Scientist: The target is a ribonuclease H from the fungal group leotiomyceta, possibly a single domain of it. The site is a mostly helical surface, and the binder is a nanobody.

Target sequence: MVYSMRIYVDGACRHNGKPWAKGVSACVIKNRNSGYKGWTRLLPLNPRPTNQRTEIDAIILALEQALQRYEELNGYPSLDVLIHSDSRYAVNCMEDWVYKWSSNGWLNTRGEEVVNRDIIQKASGLDDELKELGSVSYVWIPREENGEADGLCNERLDKEEREEREQENNRYTSDDSDDYYY

Starting nanobody: EVQLVESGGGVVQPGGSLRLSCAASGFDISVFALYWYRQAAGIERELIASIGILGRLKYADSVKGRFTISRDNSENTMYLQMNSLRAEDTGLYYCVKYHFRRGRRGEREKYIHWGQGTLVTVSS

Folding the sequences together gives this model.
């Protein structure tokens, strides 16, 4: 018996290429009864977020949810996990490039360490573990077919920006309000 | 290069305890599931404990309740605490990690890194 999971992932990075870039990852698990369940996560500020890093982190988030689900089922039945991404980069990393890199010491064709090695190697380790417990596959989809995950990314970034503005306003208001008897 | 070095083996009386260590070098243990195997003389290697990346623990029935696997990612080291040792626990103990690579025909192929082993002898 196999428990099937259909997961949709996306990443988003605002101010990409700038030191203050802010990155988010999302995954959406569709279920038979009621639509979907979703998660988001902010990337750390260091290493600086990029669009590529957010797409890999979204796969990590999906793999973590799949491993969690396996635990919730007490390791029965086996999982069949299909992860949908609109990032050709992320799909190529997971389906092909990690197997070359794991054999060559994580070096690119210039003999330098693979870009994003840290986060890709973490995704690869989770993928390896999950493959001992079931099956995992990655499929590329057009951006137009990934609206739920994309929406979660934007909602999370909008929320974070709104909260930063409120913190700034409260700090100035609080500084003004303490002040005076004469 | 990848190395796994076990230590902590020795001679112990039945009912005693030992703690095995597996020091890893050449890779970061935090991104791998890790395993302890043992091999008694003339018998095939037996998987006895595993610890997943997110902390999932599994034990063979023969050691459940007596052995505890753990890891310390900051020390890049895995441990096996062995309590209530029995004569049947005598053998070589190996730490192990896996990864998958592309095989010659394009299939996924499991590649296994073994430590050198540490000998545990349980005798009166």
């Amino acid at each position: 018996m196999v428990y099937s999971m259909r997961i949709y992932v996306d990443g988003a990075c605002r101010h990409n290429g700038k030191p203050w870039a802010k990155g988010v990852s999302a995954c959406v698990i569709k279920n038979r009864n009621s639509g979907y369940k979703g998660w988001t996560r902010l990337l750390p500020l260091n290493p600086r977020p990029t669009n590529q890093r957010t797409e890999i982190d979204a796969i990590i988030l999906a793999l973590e949810q799949a491993l969690q689900r396996y635990e919730e089922l007490n390791g029965y039945p086996s999982l069949d996990v299909l992860i949908h991404s609109d990032s050709r980069y992320a799909v190529n990393c997971m389906e092909d490039w990690v197997y070359k890199w794991s054999s060559n010491g994580w070096l690119n064709t210039r003999g330098e360490e693979v870009v994003n090695r840290d986060i890709i190697q973490k995704a690869s380790g989770l993928d390896d573990e999950l493959k001992e417990l079931g099956s995992v596959s990655y499929v590329w989809i057009p951006r137009e077919e990934n609206g739920e995950a994309d929406g979660l990314c934007n909602e999370r970034l909008d929320k974070e920006e709104r909260e930063e503005r409120e913190q700034e306003n409260n700090r100035y208001t609080s500084d003004d309000s303490d002040d005076y008897y004469y | 290069e990848v190395q796994l070095v076990e230590s902590g083996g020795g001679v112990v009386q039945p009912g005693g305890s030992l703690r095995l260590s597996c020091a890893a070098s050449g890779f970061d243990i935090s991104v791998f599931a890790l395993y302890w195997y043992r091999q008694a003389a003339g018998i095939e290697r037996e998987l006895i404990a595993s610890i997943g990346i997110l902390g999932r623990l599994k034990y063979a029935d023969s050691v459940k309740g007596r052995f505890t696997i753990s890891r310390d990612n900051s020390e890049n080291t895995m441990y096996l605490q062995m309590n209530s040792l029995r004569a049947e626990d005598t053998g070589l103990y190996y730490c192990v990690k896996y990864h998958f690579r592309r095989g010659r025909r394009g299939e996924r192929e499991k590649y296994i890194h073994w430590g050198q082993g540490t000998l545990v002898t349980v005798s009166s």

How do they meet?

Colleague: Every complex here is a model, and every outcome is predicted from those models rather than measured. With each chain numbered sequentially, the nanobody's CDR1 and CDR2 loops lie against target residues from Gln121 to Glu129, and CDR2 also reaches Leu67, Tyr70 and Glu71. CDR3 covers target Tyr99 and nearby charged residues.

Scientist: What does the first trial, Leu54→Lys/Arg56→Tyr in CDR2, do?

Colleague: It underperforms the start by a wide margin in silico. Leu54 originally rests against target Glu64, Leu67 and Leu126, while Arg56 forms a salt bridge with target Glu71. The variant has no reliable pose, perhaps because it puts a charge beside leucines while removing that bridge.

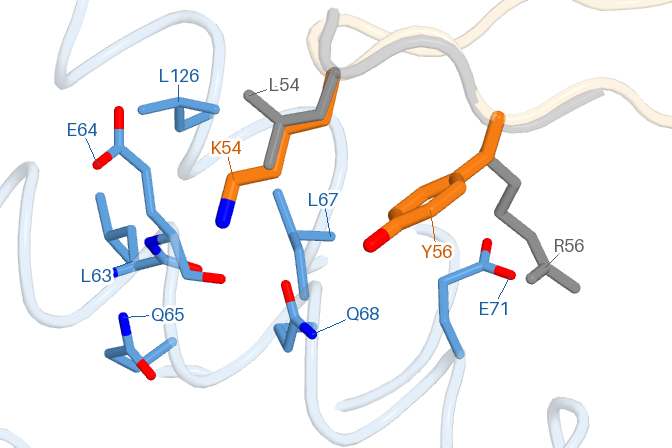
Leu54→Lys/Arg56→Tyr overlaid on the earlier pose near target Leu67, Glu71 and Leu126, with old side chains gray, new ones orange and target residues blue. Throughout, dashed lines are the polar contacts of just the one model drawn; the text goes by what most predictions agree on, which may be fewer bonds.

Scientist: And Arg102→His/Arg108→Phe in CDR3?

Colleague: That also underperforms heavily in silico. Both arginines lie against target Tyr99, and Arg102 pairs with target Asp96. Losing that charge pair may matter, but the variant cannot be placed confidently.

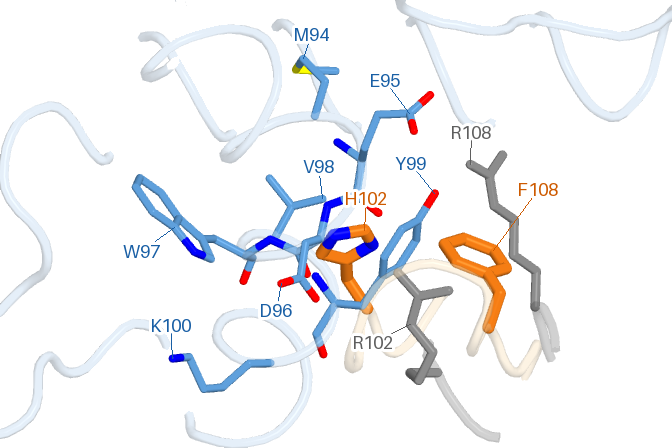
Arg102→His/Arg108→Phe overlaid on the earlier pose near target Glu95, Asp96 and Tyr99.

Scientist: What about Ile53→Leu/Arg108→His?

Colleague: In silico, it greatly underperforms the start. Ile53, in CDR2, sits on target Gly125 and Leu126, and Arg108 on target Tyr99 and Lys131. Leucine is the milder change chemically, but without a dependable pose, the contacts cannot assign blame.

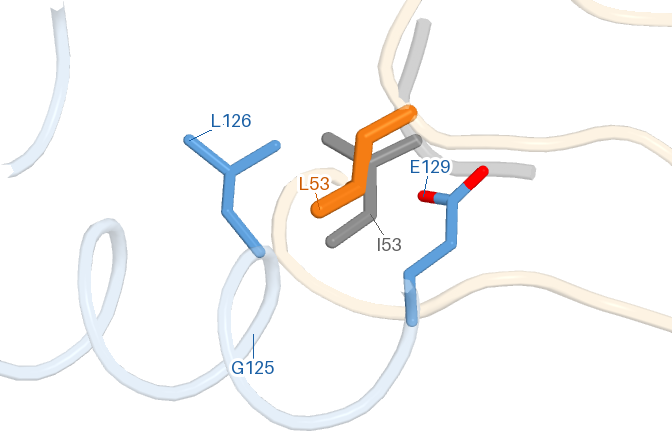
Ile53→Leu beside target Gly125, Leu126 and Glu129.

Scientist: How does Phe100→Arg/Arg108→Asp in CDR3 fare?

Colleague: It underperforms severely in silico, and its placement is uncertain. Phe100 had its ring against target Tyr99 and Asp128. Aspartate at 108 might suit target Lys131, but it is short and could be repelled by neighboring acids.

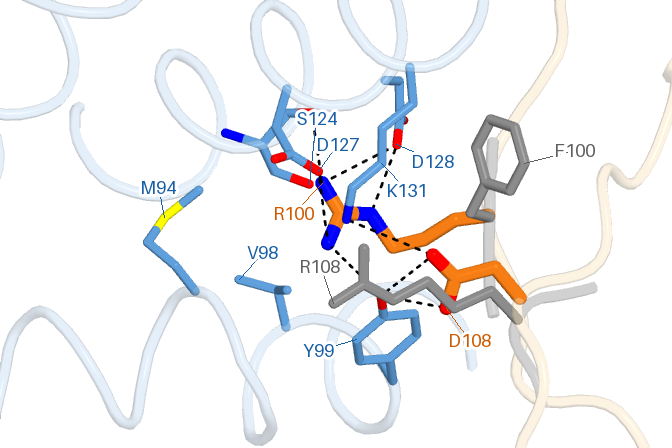
Phe100→Arg/Arg108→Asp near target Tyr99, Asp128 and Lys131.

Scientist: What happens with Ala33→Leu/Ile53→Leu?

Colleague: This pair outperforms the start in silico and becomes the running best. Residue 33, in CDR1, still touches target Glu129. Residue 53 still covers target Gly125 and Leu126, with a backbone hydrogen bond to Glu129. The unchanged partners don't explain the gain, though a larger residue 33 may fill space better. Leu53 is acceptable here, which casts suspicion on His108 in the earlier pairing.

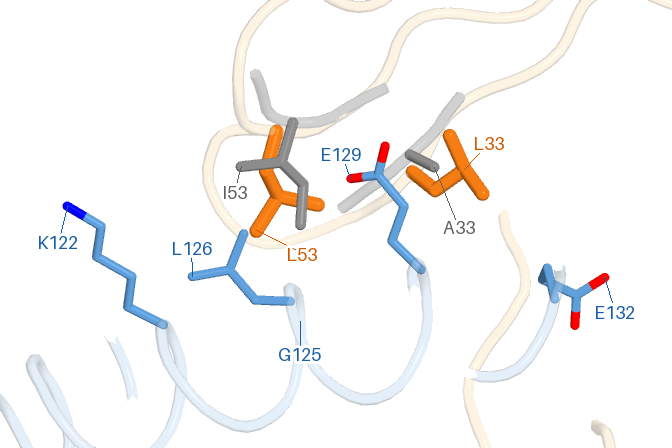
Ala33→Leu/Ile53→Leu beside target Gly125, Leu126 and Glu129.

Scientist: On that background, what does Phe32→Arg/Arg108→Glu do?

Colleague: It sharply underperforms the running best in silico, with no trustworthy pose. Phe32, in CDR1, only grazed target Gln121, so it may instead support its own loop. Arg108 sat near target Lys131, and reversing its charge brings no net benefit in this pair.

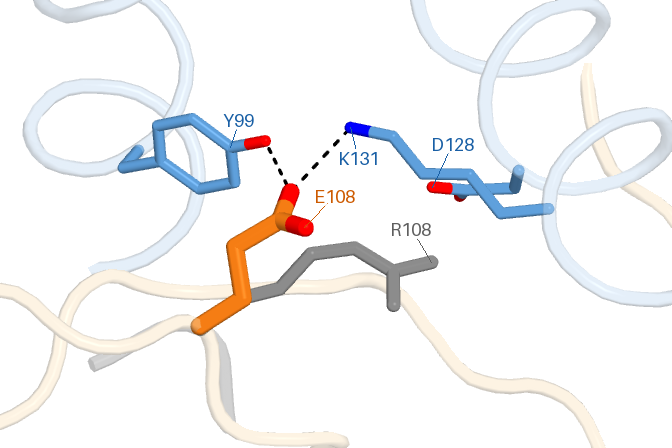
Arg108→Glu near target Tyr99, Asp128 and Lys131.

Scientist: And His99→Gln/Arg101→Ile in CDR3?

Colleague: It outperforms the running best in silico, so both substitutions carry forward. The old residues scarcely reached the target. Now Gln99 hydrogen-bonds to the backbone and side chain of target Ser102, while Ile101 nestles against target Ser102 and Ser103. Binder Arg108 gains a hydrogen bond to target Tyr99 and a salt bridge with Asp128, although Arg102 loses its bond to the backbone of target Glu95. Together, the substitutions may seat the loop better.

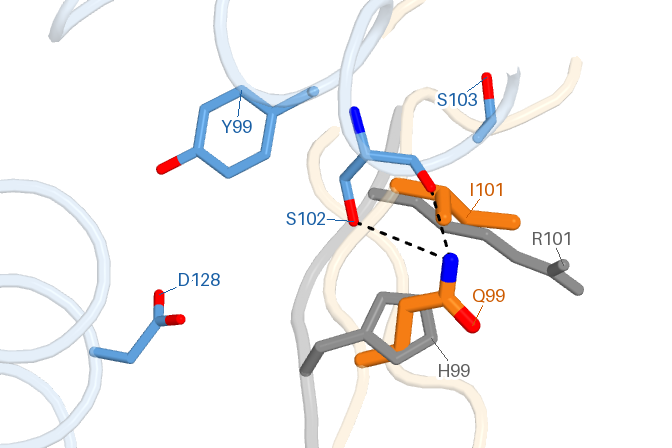
His99→Gln/Arg101→Ile beside target Tyr99, Ser102 and Ser103.

Scientist: What comes of Arg56→Gly/Arg102→Ser?

Colleague: The variant underperforms drastically in silico and has no convincing placement. Arg56 formed a salt bridge with target Glu71, and Arg102 with target Asp96. These small replacements remove both charge and contact surface, which probably loosens the two loops at once.

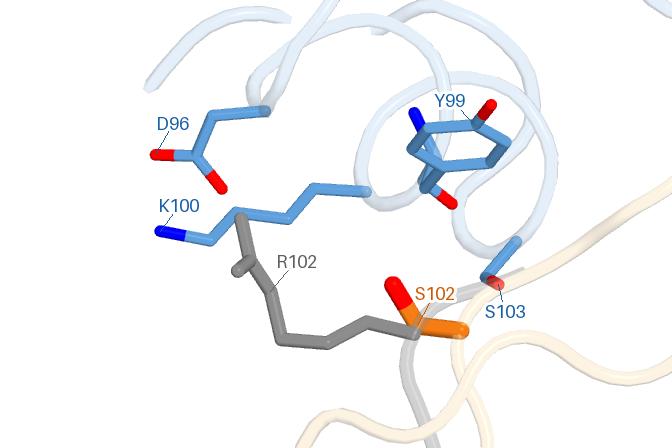
Arg102→Ser near target Asp96, Tyr99 and Lys100.

Scientist: How about Phe100→Val/Arg108→Gly?

Colleague: It too underperforms by a long way in silico. Val100 keeps the contact with target Asp128 but loses Tyr99, and Gly108 retains none of arginine's steady contacts. Binder Ile101 also leaves target Ser102 and Ser103. Tyr35 gains a hydrogen bond to target Glu132, apparently too little to offset the missing bulk.

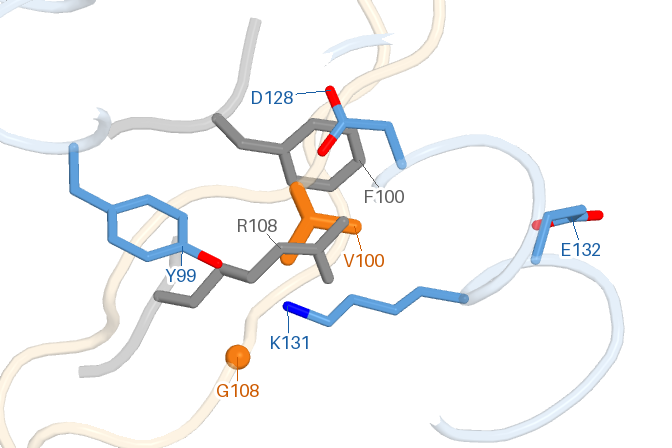
Phe100→Val/Arg108→Gly near target Tyr99, Asp128 and Lys131.

Scientist: What does Tyr98→Ala/Phe100→Tyr in CDR3 give?

Colleague: A design that underperforms in silico. Tyr98 only brushed target Glu132, and Ala98 only brushes target Asp128. Tyr100 keeps the ring's packing partners and adds target Lys131, but the backbone bond to target Ser102 goes. Binder Arg108 also loses its bonds to target Tyr99 and Asp128, suggesting that extra packing doesn't replace that network.

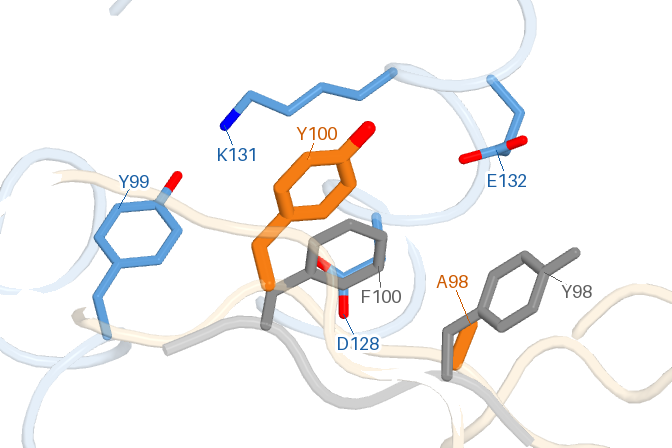
Tyr98→Ala/Phe100→Tyr beside target Tyr99, Asp128, Lys131 and Glu132.

Scientist: And Tyr35→Phe/Gly52→Arg, in CDR1 and CDR2?

Colleague: In silico it underperforms badly. Tyr35 made only glancing contact with target Glu132, as did Gly52 with target Glu129, and the variant has no credible pose, so contacts explain little. Arginine may not fit where glycine sat.

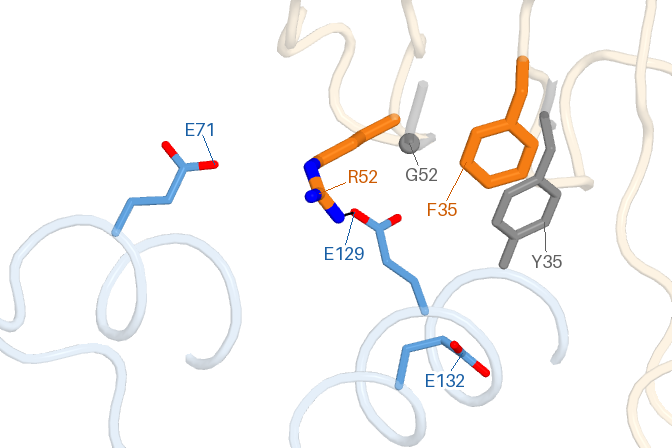
Tyr35→Phe/Gly52→Arg near target Glu71, Glu129 and Glu132.

Scientist: Where does Leu53→His/Ile101→Phe land?

Colleague: Far behind the running best, underperforming in silico with no reliable pose. Leu53 lay on target Gly125 and Leu126, and Ile101 on target Ser102 and Ser103. Rigid rings may fit these close approaches less well than aliphatic chains, though either substitution could be responsible.

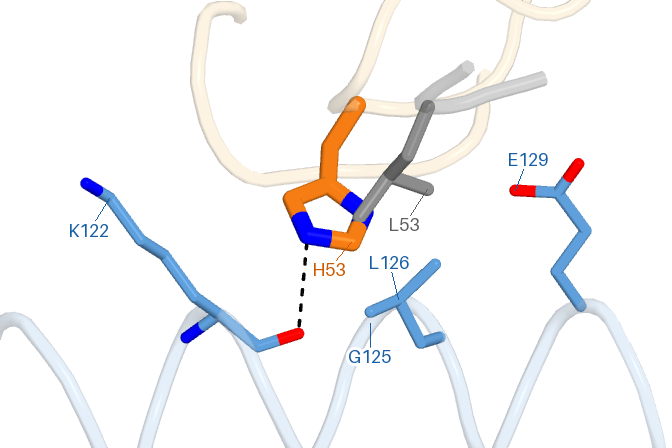
Leu53→His beside target Gly125, Leu126 and Glu129.

Scientist: What about Leu54→Ser/Phe100→Arg?

Colleague: It underperforms in silico, despite new polar contacts. Ser54 hydrogen-bonds to target Glu129, and Arg100 bonds to target Ser124 and forms salt bridges with Asp127 and Asp128. However, Leu54's packing against target Glu64, Leu67 and Leu126 disappears, as does Leu33's against target Glu129. Polar groups must shed water to pair up, so the new bonds may not repay the lost packing.

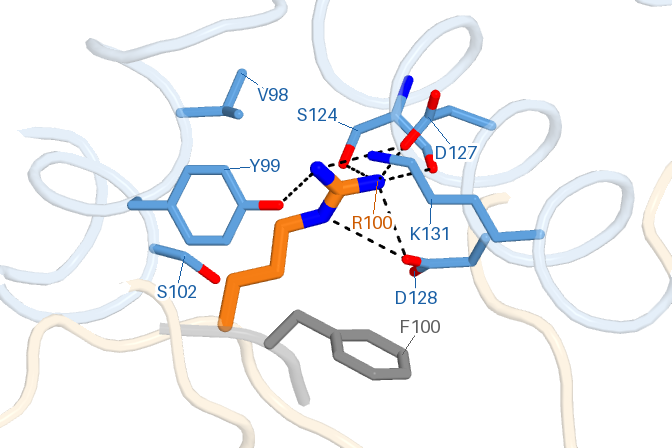
Phe100→Arg among target Tyr99, Ser124, Asp127 and Asp128.

Scientist: How does Arg102→Leu/Arg108→Gln compare?

Colleague: This pair underperforms the running best in silico. Leu102 lies against target Tyr99 and Lys100, and Gln108 replaces a like-charge encounter with target Lys131 with a hydrogen bond. But the salt bridges to target Asp96 and Asp128 are gone, which plausibly costs more.

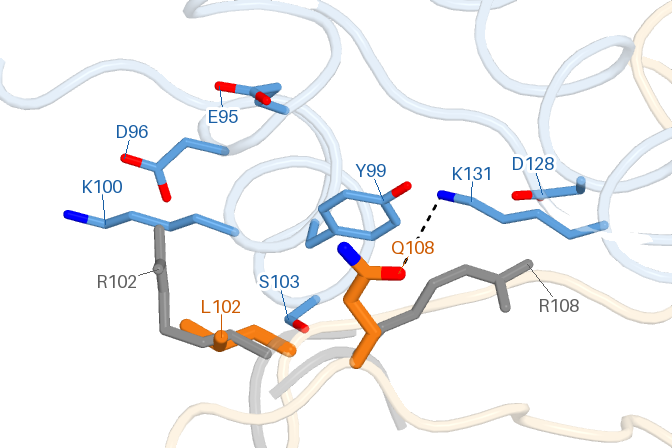
Arg102→Leu/Arg108→Gln near target Asp96, Tyr99, Asp128 and Lys131.

Scientist: And Tyr98→Gly/Arg108→Tyr?

Colleague: In silico, it underperforms as well. Gly98 has no lasting contact, and Tyr108 touches target Tyr99 without arginine's hydrogen bond or its bridge to target Asp128. CDR1 gains contacts with target Glu132, but Phe100 leaves target Tyr99 and Ile101 leaves target Ser102. Added flexibility or lost charge could be unsettling CDR3.

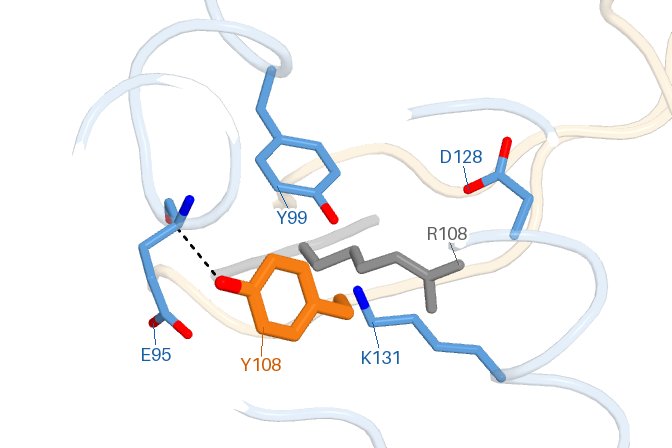
Arg108→Tyr beside target Tyr99, Asp128 and Lys131.

Scientist: What is the outcome of Phe100→Pro/Ile101→Leu?

Colleague: It underperforms greatly in silico. Pro100 touches target Tyr99 and Ser102 but loses Asp128 and the backbone bond to Ser102, while Leu101 hardly reaches the target. Proline restricts the backbone and lacks an amide hydrogen, so it may distort this stretch.

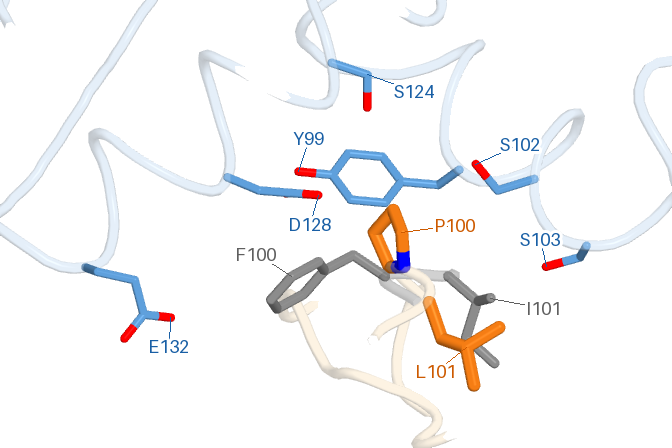
Phe100→Pro/Ile101→Leu near target Tyr99, Ser102, Ser103 and Asp128.

Scientist: What does Leu33→Ile/Arg56→Leu do?

Colleague: It outperforms the running best in silico, and both substitutions are kept. Ile33 maintains the contact with target Glu129. Leu56 gives up the salt bridge to target Glu71 but rests against both Tyr70 and Glu71. Nearby, binder Lys58 gains a hydrogen bond to target Tyr70 and contact with Leu133. That bridge therefore seems dispensable when packing replaces it, though neither substitution is tested alone.

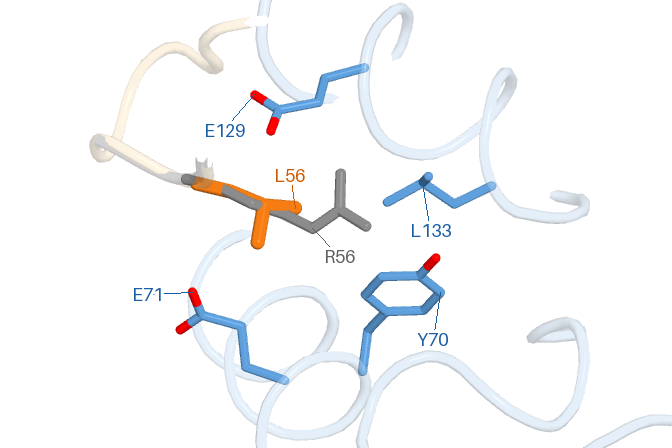
Arg56→Leu beside target Tyr70, Glu71 and Leu133.

Scientist: Which design is best overall?

Colleague: That one, which far outperforms the start in silico and has a confidently predicted interface. It carries Ala33→Ile/Ile53→Leu/Arg56→Leu/His99→Gln/Arg101→Ile.

Final nanobody: EVQLVESGGGVVQPGGSLRLSCAASGFDISVFILYWYRQAAGIERELIASIGLLGLLKYADSVKGRFTISRDNSENTMYLQMNSLRAEDTGLYYCVKYQFIRGRRGEREKYIHWGQGTLVTVSS

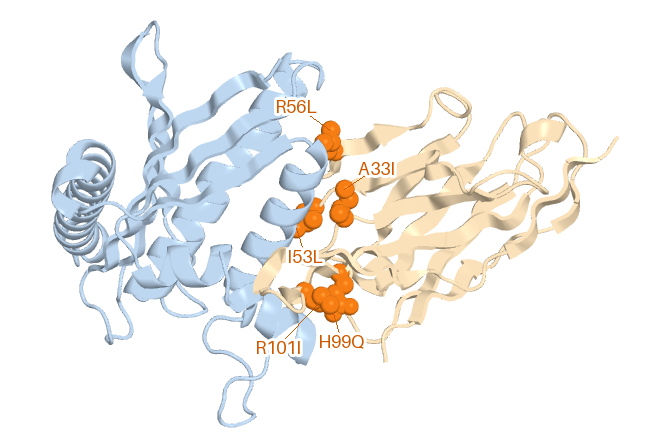
The final complex, with the target pale blue, the binder pale orange and side chains that differ from the start as orange spheres.

Scientist: So what does this target want from a binder?

Colleague: The predictions favor aliphatic side chains in CDR1 and CDR2: Ile33 against target Glu129, Leu53 on target Gly125 and Leu126, Leu54 on target Leu67 and Leu126, and Leu56 on target Tyr70 and Glu71.

In CDR3, they favor mixed chemistry. Binder Gln99 supplies a hydrogen bond and Ile101 a branched surface at target Ser102, while Phe100 sets a ring against target Tyr99. Positive charges at binder Arg102, Arg108 and Lys110 meet target Asp96, Asp128 and Glu132, respectively.

Because substitutions come in pairs, individual warnings are tentative. Still, every variant replacing binder Phe100, Arg102 or Arg108 underperforms in silico, even though Arg108 sits near a like charge. The predictions also disfavor designs with polar residues at binder positions 53 or 54, or drastic changes at lightly contacting Phe32, Gly52 and Tyr98. They favor adding close packing while keeping CDR3's salt bridges intact.